Editing an antibody Fv against a plant protein

The target was a reverse transcriptase zinc-binding domain-containing protein from Brachypodium distachyon, possibly a single domain of it.

Target sequence (residues unprefixed): MVVGNGSSTLFWEDRWMDGRAISKLAPALYQLISKRTCKSRNVNEALADQRWIRDIRGALGPVALWQYIQIRNLVRDVLLTDAADVLQIWI

Starting Fv (heavy chain H: and light chain L:, each numbered sequentially): VH: QVQLVQSGAEVKKPGASVKVSCKASGYTADYTFYHWVRQAPGQGLEWMGTINLGGSYTNYAQKFQGRVSMTRDTSTSTVYMELSSLRYEDTAVYYCARQDIGIDYSDPDDDPFGLEYWGQGTLVTVSS VL: QSVLTQPASVSGSPGQSITISCTGTSSDIGGYDAVSWYQQHPGKAPKLMIYEVNKRPSGVSSRFSGSKSGNTASLTISGLQAEDEADYYCFSLTSNDNYVFGGGTKLTVL

Folding the sequences together gives this model.
């Protein structure tokens, strides 16, 4: 997915970070996110007031903590537009 | 300014237990991790375990599993490490150290993945 | 048993640069940009000098720098001074959800 407004792109499971899903970049952290949130939290909601951080449920072990820092650094500068999200297909 | 003040030195007999306290003063971050690290005389630093904010997660080094217990009293900003079944080789200085992890993106450079704050150390001597 | 290997000692003359190595595996140093370095003077608590491979906390001299290549992290001290004489430890997380220190390196300034 190429993110525009982030309303049709799932934060954790869609491949919106340079063709990678956050669930694949941060698998230990992803295990601390409820399945309902993974299937419903879009990029727009997740970035608003840093909602994605408050979705983390449970203790951060060292590996999950490292992954949290990596994701925080990747998403802190993401800017959303008014454009619709676009699915990018690789051949 | 964060300061960590530990309880005083202790002399214990083999087989006893010791409980060391570490009281934090100053600012408390949203995600605060306390580590316990010991140093036997003339030896290097040895990581013992970690307790997170709220005390719901503990992570102990395998060597100490079953003998160490780490707890936290958030109302007094104090963490505790208890080591049981003491042996002579447990004679060491015991340090608490604190790692602050901010969840606020406005200042990510103040969230080091390292042990920034250290207590003064507590000497525990195991002697008969 | 330590999984991070440091030389037992290193030495240098005032004004020179020295480097202390910390070698682990792909499960610790090689797998995470999270290594930190601590300076310890006799009778004192350790002090954080470098975190996340190459970042300096506020108040740490720019003479201290860190780097990593493969499974080896390095601490470099330039413009060596007498007060740099201390023990130095590396520290890393591991893929087994643990932490580990290096064995320590005594730095002597000649």
């Amino acid at each position: 997915m190429v993110v525009g407004n982030g309303s049709s792109t799932l934060f954790w499971e869609d491949r919106w970070m340079d063709g990678r899903a956050i669930s694949k970049l941060a698998p230990a952290l992803y295990q601390l996110i409820s399945k309902r949130t993974c299937k419903s939290r879009n990029v727009n909601e997740a970035l608003a007031d840093q909602r994605w951080i408050r979705d983390i449920r449970g203790a951060l072990g060292p590996v999950a903590l490292w992954q949290y820092i990596q994701i925080r650094n990747l998403v802190r500068d993401v800017l959303l537009t008014d454009a619709a999200d676009v699915l990018q297909i690789w051949i | 300014q964060v300061q960590l003040v530990q309880s005083g030195a202790e002399v214990k007999k083999p087989g006893a237990s010791v409980k060391v306290s570490c009281k934090a003063s100053g600012y408390t971050a949203d995600y605060t991790f306390y580590h316990w690290v010991r140093q036997a005389p003339g030896q290097g630093l040895e990581w013992m375990g970690t307790i997170n904010l709220g005390g719901s997660y503990t992570n102990y080094a395998q060597k100490f599993q079953g003998r160490v217990s780490m707890t936290r009293d958030t109302s007094t900003s104090t963490v505790y490490m208890e080591l049981s079944s003491l042996r002579y080789e447990d004679t060491a200085v015991y340090y608490c150290a604190r790692q602050d992890i901010g969840i606020d993106y406005s200042d990510p450079d103040d969230d080091p993945f390292g042990l920034e704050y250290w207590g003064q150390g507590t000497l525990v001597t195991v002697s008969s | 048993q330590s999984v991070l290997t440091q030389p037992a000692s290193v030495s240098g003359s005032p004004g020179q640069s020295i480097t202390i190595s910390c070698t682990g595996t792909s499960s610790d140093i090689g797998g995470y940009d999270a290594v930190s370095w601590y300076q310890q003077h006799p009778g004192k608590a350790p002090k954080l000098m470098i975190y996340e491979v190459n970042k300096r906390p506020s108040g740490v001299s720019s003479r201290f720098s860190g780097s990593k290549s493969g499974n080896t992290a390095s601490l470099t001290i330039s413009g060596l001074q007498a007060e740099d004489e201390a023990d130095y430890y590396c520290f890393s997380l591991t893929s087994n959800d643990n932490y580990v220190f290096g064995g320590g390196t005594k730095l002597t300034v000649l």

All structures and changes in binding described here were computational predictions, and none was checked by experiment.

The first step, L:L93D, greatly reduced predicted binding. In the starting design, which served as the baseline, this CDR-L3 leucine lay against the target's W66. The variant could not be placed reliably on the target, but a plausible cause was the cost of burying a carboxylate beside an indole ring.

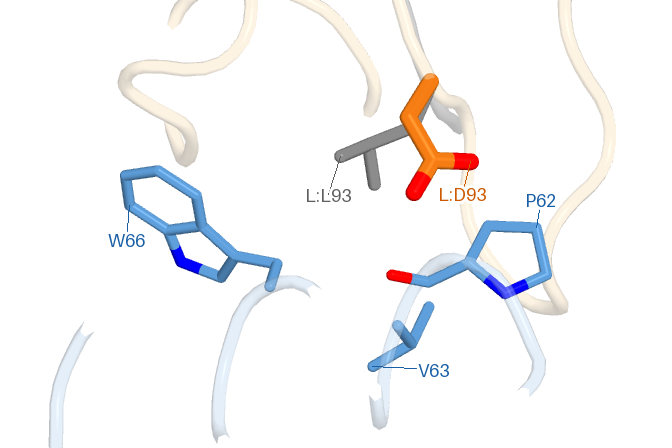
L:L93D laid onto the baseline pose near P62, V63 and W66, with the old side chain gray, the new one orange and target residues blue. These views use one predicted model apiece and draw its polar contacts as dashes; the discussion ignores those that don't recur across predictions.

The second step combined H:F113V with L:D97Q, and predicted affinity fell sharply. H:F113 in CDR-H3 had rested on L65, while L:D97 in CDR-L3 had touched G61 and P62 and hydrogen-bonded to the backbone of V63. No dependable structure emerged. Valine might have left a cavity, or glutamine might have spoiled the backbone bond, and the two effects could not be separated.

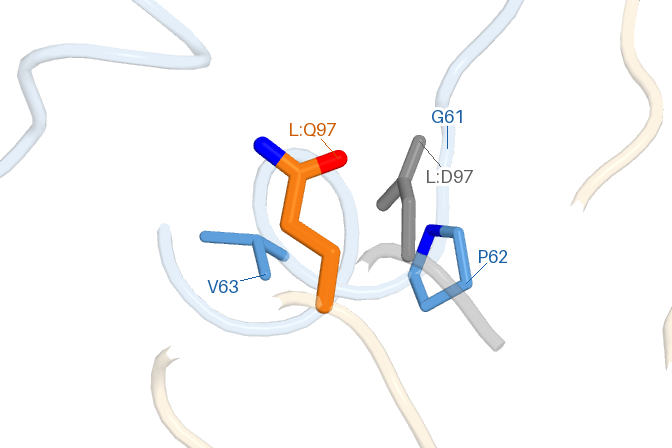
L:D97Q beside G61, P62 and V63.

With L:Y32R, predicted binding was also much reduced. The CDR-L1 tyrosine had packed against W66, and the arginine variant's binding mode was uncertain. A flexible, charged chain was probably a poor substitute for a ring on this nonpolar surface.

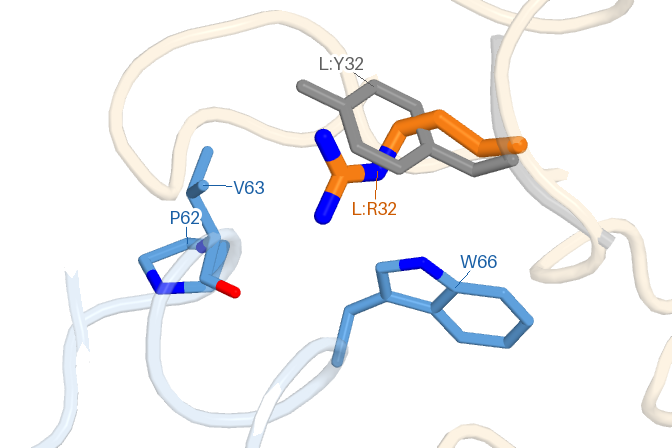
L:Y32R laid onto the baseline pose near P62, V63 and W66.

At the same position, L:Y32V lowered predicted affinity, though less severely. Again no trustworthy pose resulted. Since valine is nonpolar, hydrophobicity alone seemed insufficient, and the reach or flat face of tyrosine might have mattered.

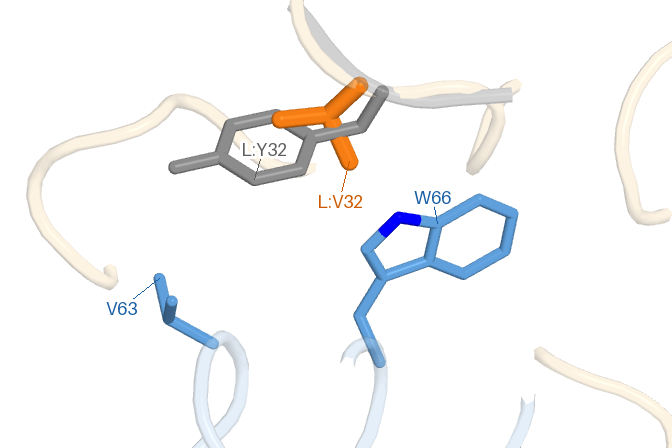
L:Y32V beside V63 and W66.

Next, H:P108M and L:D33Q together reduced predicted binding. The CDR-H3 proline had lain against R76, and the CDR-L1 aspartate against W66. The variant's placement was too uncertain to show new contacts. Losing proline could have loosened the long loop, although the light-chain edit might equally have been responsible.

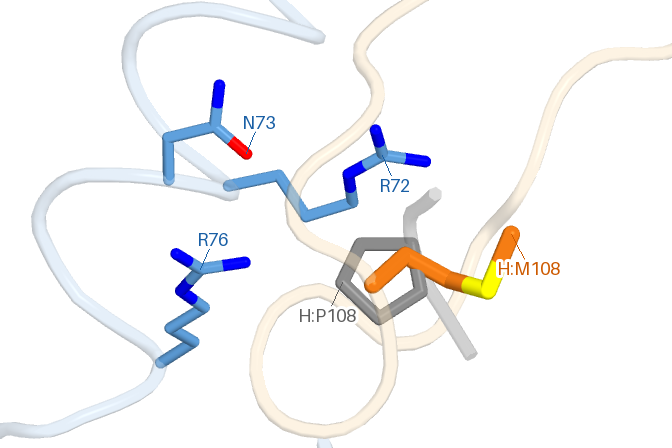
H:P108M laid onto the baseline pose near R72, N73 and R76.

The sixth step paired H:I103L with H:D104E in CDR-H3, and predicted affinity rose. Leucine kept the isoleucine's packing on I53. The aspartate had only grazed Q50, and the glutamate found no stable partner in this model. The gains lay elsewhere: H:S106 formed a backbone hydrogen bond to R76, H:F113 reached I69 and L:E52 met W66, while H:Y105 lost its packing on R72. This suggested that the loop had settled differently, though neither edit could be credited alone. Both entered the baseline.

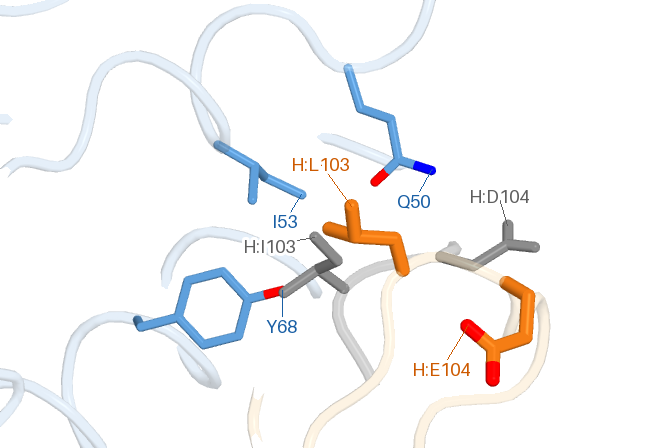
H:I103L and H:D104E with Q50, I53 and Y68.

A large fall in predicted affinity followed H:Q99I with L:N98R. The original residues, in CDR-H3 and CDR-L3, had only brushed L65 and P62 respectively, and the variant had no well-defined pose. Such marginal contacts did not explain the loss; either residue might instead have supported the shape of its loop.

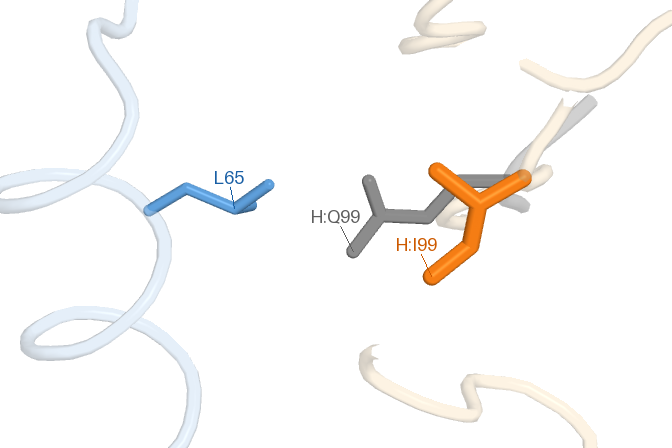
H:Q99I beside L65.

H:F33L left predicted binding essentially unchanged, and the baseline was retained. The CDR-H1 phenylalanine had packed against L60 and L65, whereas leucine merely skimmed L65. The contact of H:L103 with I53 and the bond from H:S106 to R76 also disappeared. The ring's packing therefore appeared dispensable.

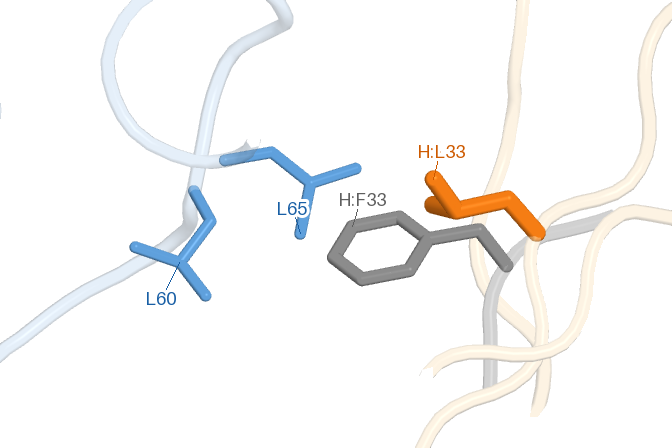
H:F33L with L60 and L65.

The ninth step, L:Y32N, reduced predicted binding. In this baseline the tyrosine touched V63 and W66 only lightly, and asparagine actually packed against W66. Elsewhere, H:Y31 gained a hydrogen bond to the L60 backbone, and H:F33 and H:Y57 reached P62. However, H:Y57 left A59, H:I101 left Y68 and H:L103 left I53. With charged, nonpolar and polar replacements all faring worse, tyrosine might have helped to seat the whole Fv.

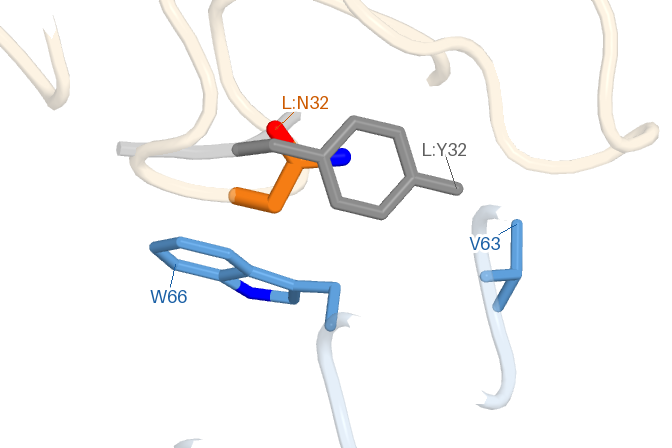
L:Y32N beside V63 and W66.

When H:S56T was combined with H:F113V, predicted affinity dropped steeply. The CDR-H2 serine had no persistent target contact, whereas H:F113 now spanned L65, W66 and I69. The variant could not be positioned with confidence. Both steps containing H:F113V had brought large losses, which pointed to a need for bulk there, although that edit was never tested alone.

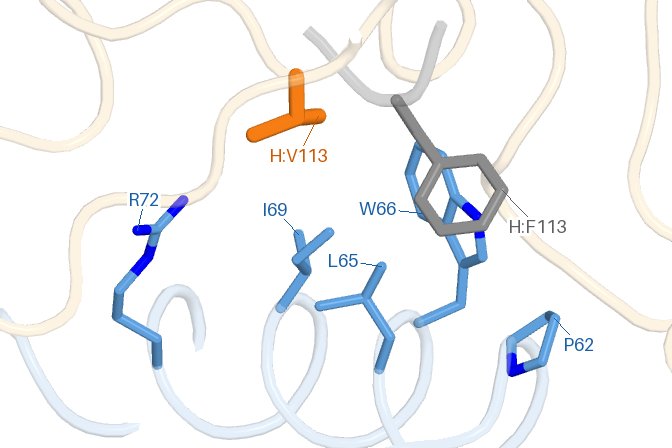
H:F113V among P62, L65, W66, I69 and R72.

Predicted binding was about the same after H:G102Y, which was not carried forward. Both glycine and tyrosine at this CDR-H3 position hydrogen-bonded to R72 through their backbone. The added ring gained no contact, consistent with a position that contributed through its main chain.

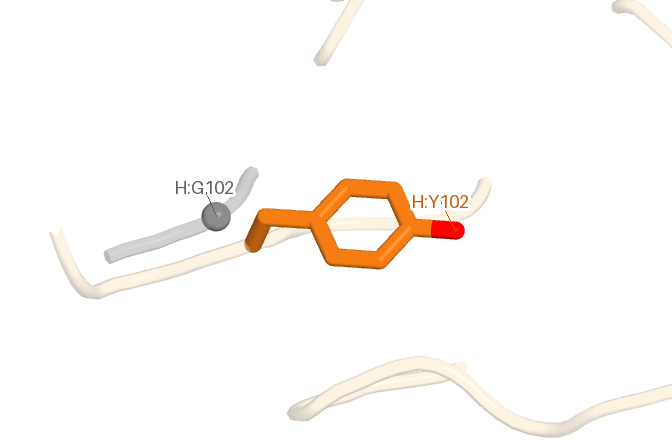
H:G102Y, with no target residue close enough to be drawn.

The twelfth step, H:F33Y, improved predicted binding and was taken into the baseline. Tyrosine preserved the packing on L65 and replaced the packing on L60 with a hydrogen bond to that residue's backbone. Given that leucine had made little difference here, the gain most likely came from the hydroxyl, held by the ring within reach of the target's loop.

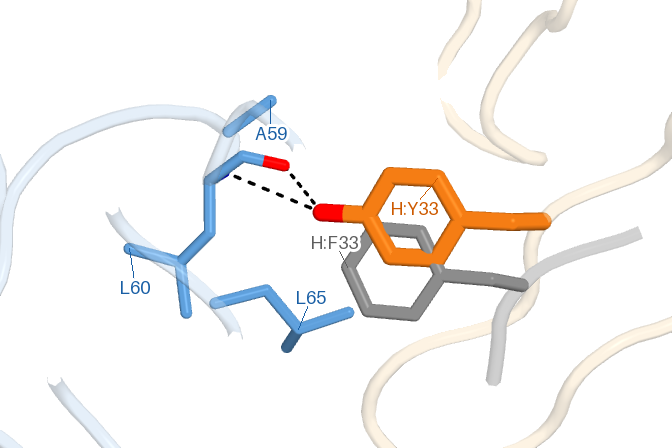
H:F33Y with A59, L60 and L65.

H:Y31L raised predicted affinity further, giving a new baseline. This CDR-H1 tyrosine had packed on L60, whereas leucine made only glancing contact with L60 and L65, and H:Y105 lost its packing on Q50. The contacts did not account for the improvement. A smaller side chain might simply have fitted more easily beside the target's loop.

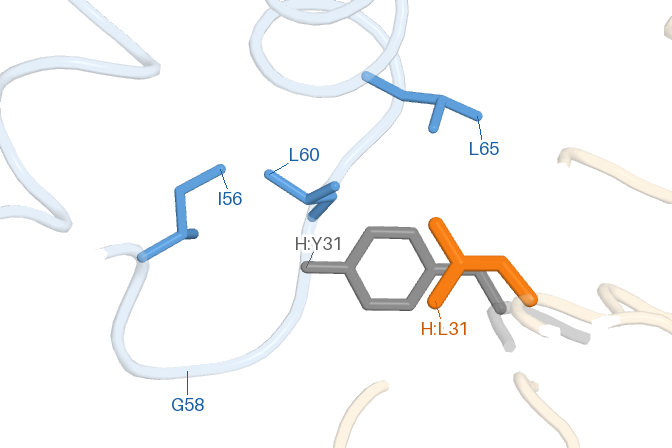
H:Y31L with I56, G58, L60 and L65.

H:S56P made no appreciable difference to predicted binding and was not kept. Serine had by then come into faint contact with A59, and proline had no consistent partner. H:E104 gained packing on R54 and H:P108 a backbone hydrogen bond to R72, while H:Y57 lost P62. These shifts might have offset one another.

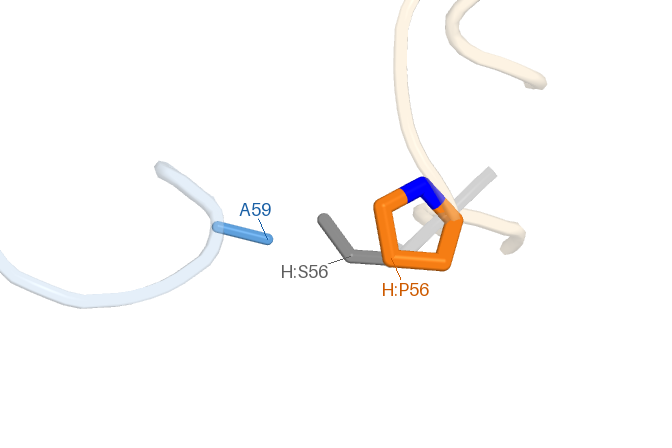
H:S56P beside A59.

With H:E104Q and L:A34M, predicted affinity fell. In this baseline H:E104 packed against Q50, made a backbone hydrogen bond to it and formed a salt bridge with R54. Glutamine kept the Q50 contacts, hydrogen-bonded to R54 and extended to D49, I53 and R72, but lacked the charge for a salt bridge. In CDR-L1, methionine lay against W66 as alanine had, while H:I101 lost Y68 and L:L93 lost V63. Either the missing charge or crowding by methionine could have outweighed the added contacts.

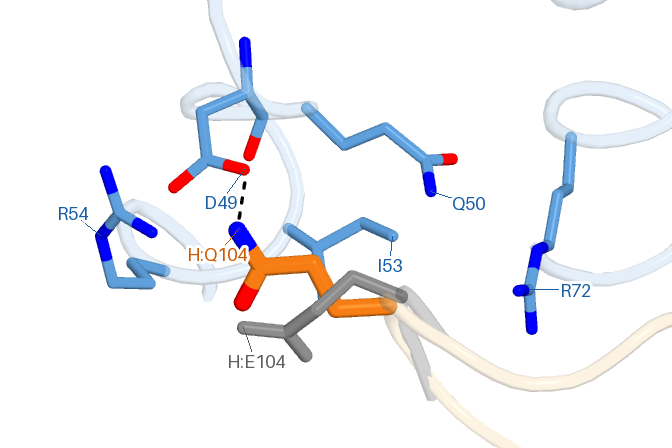
H:E104Q among D49, Q50, I53, R54 and R72.

The best design was therefore that of the thirteenth step, carrying H:Y31L, H:F33Y, H:I103L and H:D104E. Its predicted binding was greatly improved over the start, and its interface was modelled with moderate confidence.

Final Fv: VH: QVQLVQSGAEVKKPGASVKVSCKASGYTADLTYYHWVRQAPGQGLEWMGTINLGGSYTNYAQKFQGRVSMTRDTSTSTVYMELSSLRYEDTAVYYCARQDIGLEYSDPDDDPFGLEYWGQGTLVTVSS VL: QSVLTQPASVSGSPGQSITISCTGTSSDIGGYDAVSWYQQHPGKAPKLMIYEVNKRPSGVSSRFSGSKSGNTASLTISGLQAEDEADYYCFSLTSNDNYVFGGGTKLTVL

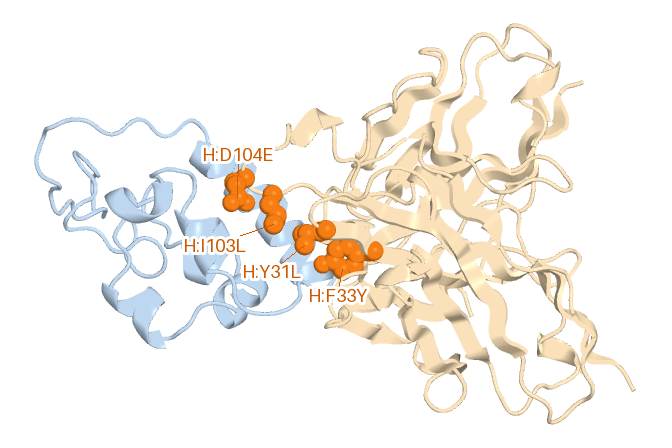
The final complex, with the target pale blue, the binder pale orange and side chains that differ from the start as orange spheres.

Overall, the predictions favored nonpolar and aromatic cover for the target's helical surface from P62 to I69. H:F113 and H:I101 supplied it around L65, Y68 and I69, while L:Y32, L:A34, L:L93 and L:Y99 covered P62, V63 and W66. Nearby backbone groups suited well-placed polar side chains, with H:Y33 bonding to L60 and L:D97 to V63, and leucine was preferred to tyrosine at H:31. Toward the arginines, the favored CDR-H3 offered backbone hydrogen bonds to R72, proline against R76, leucine against I53 and an acidic H:E104 near R54, although the last three were never varied singly. The predictions argued against a charge at L:93 or replacing L:Y32 and, less certainly, against shrinking H:F113 or altering the H:Q99 and L:N98 pair.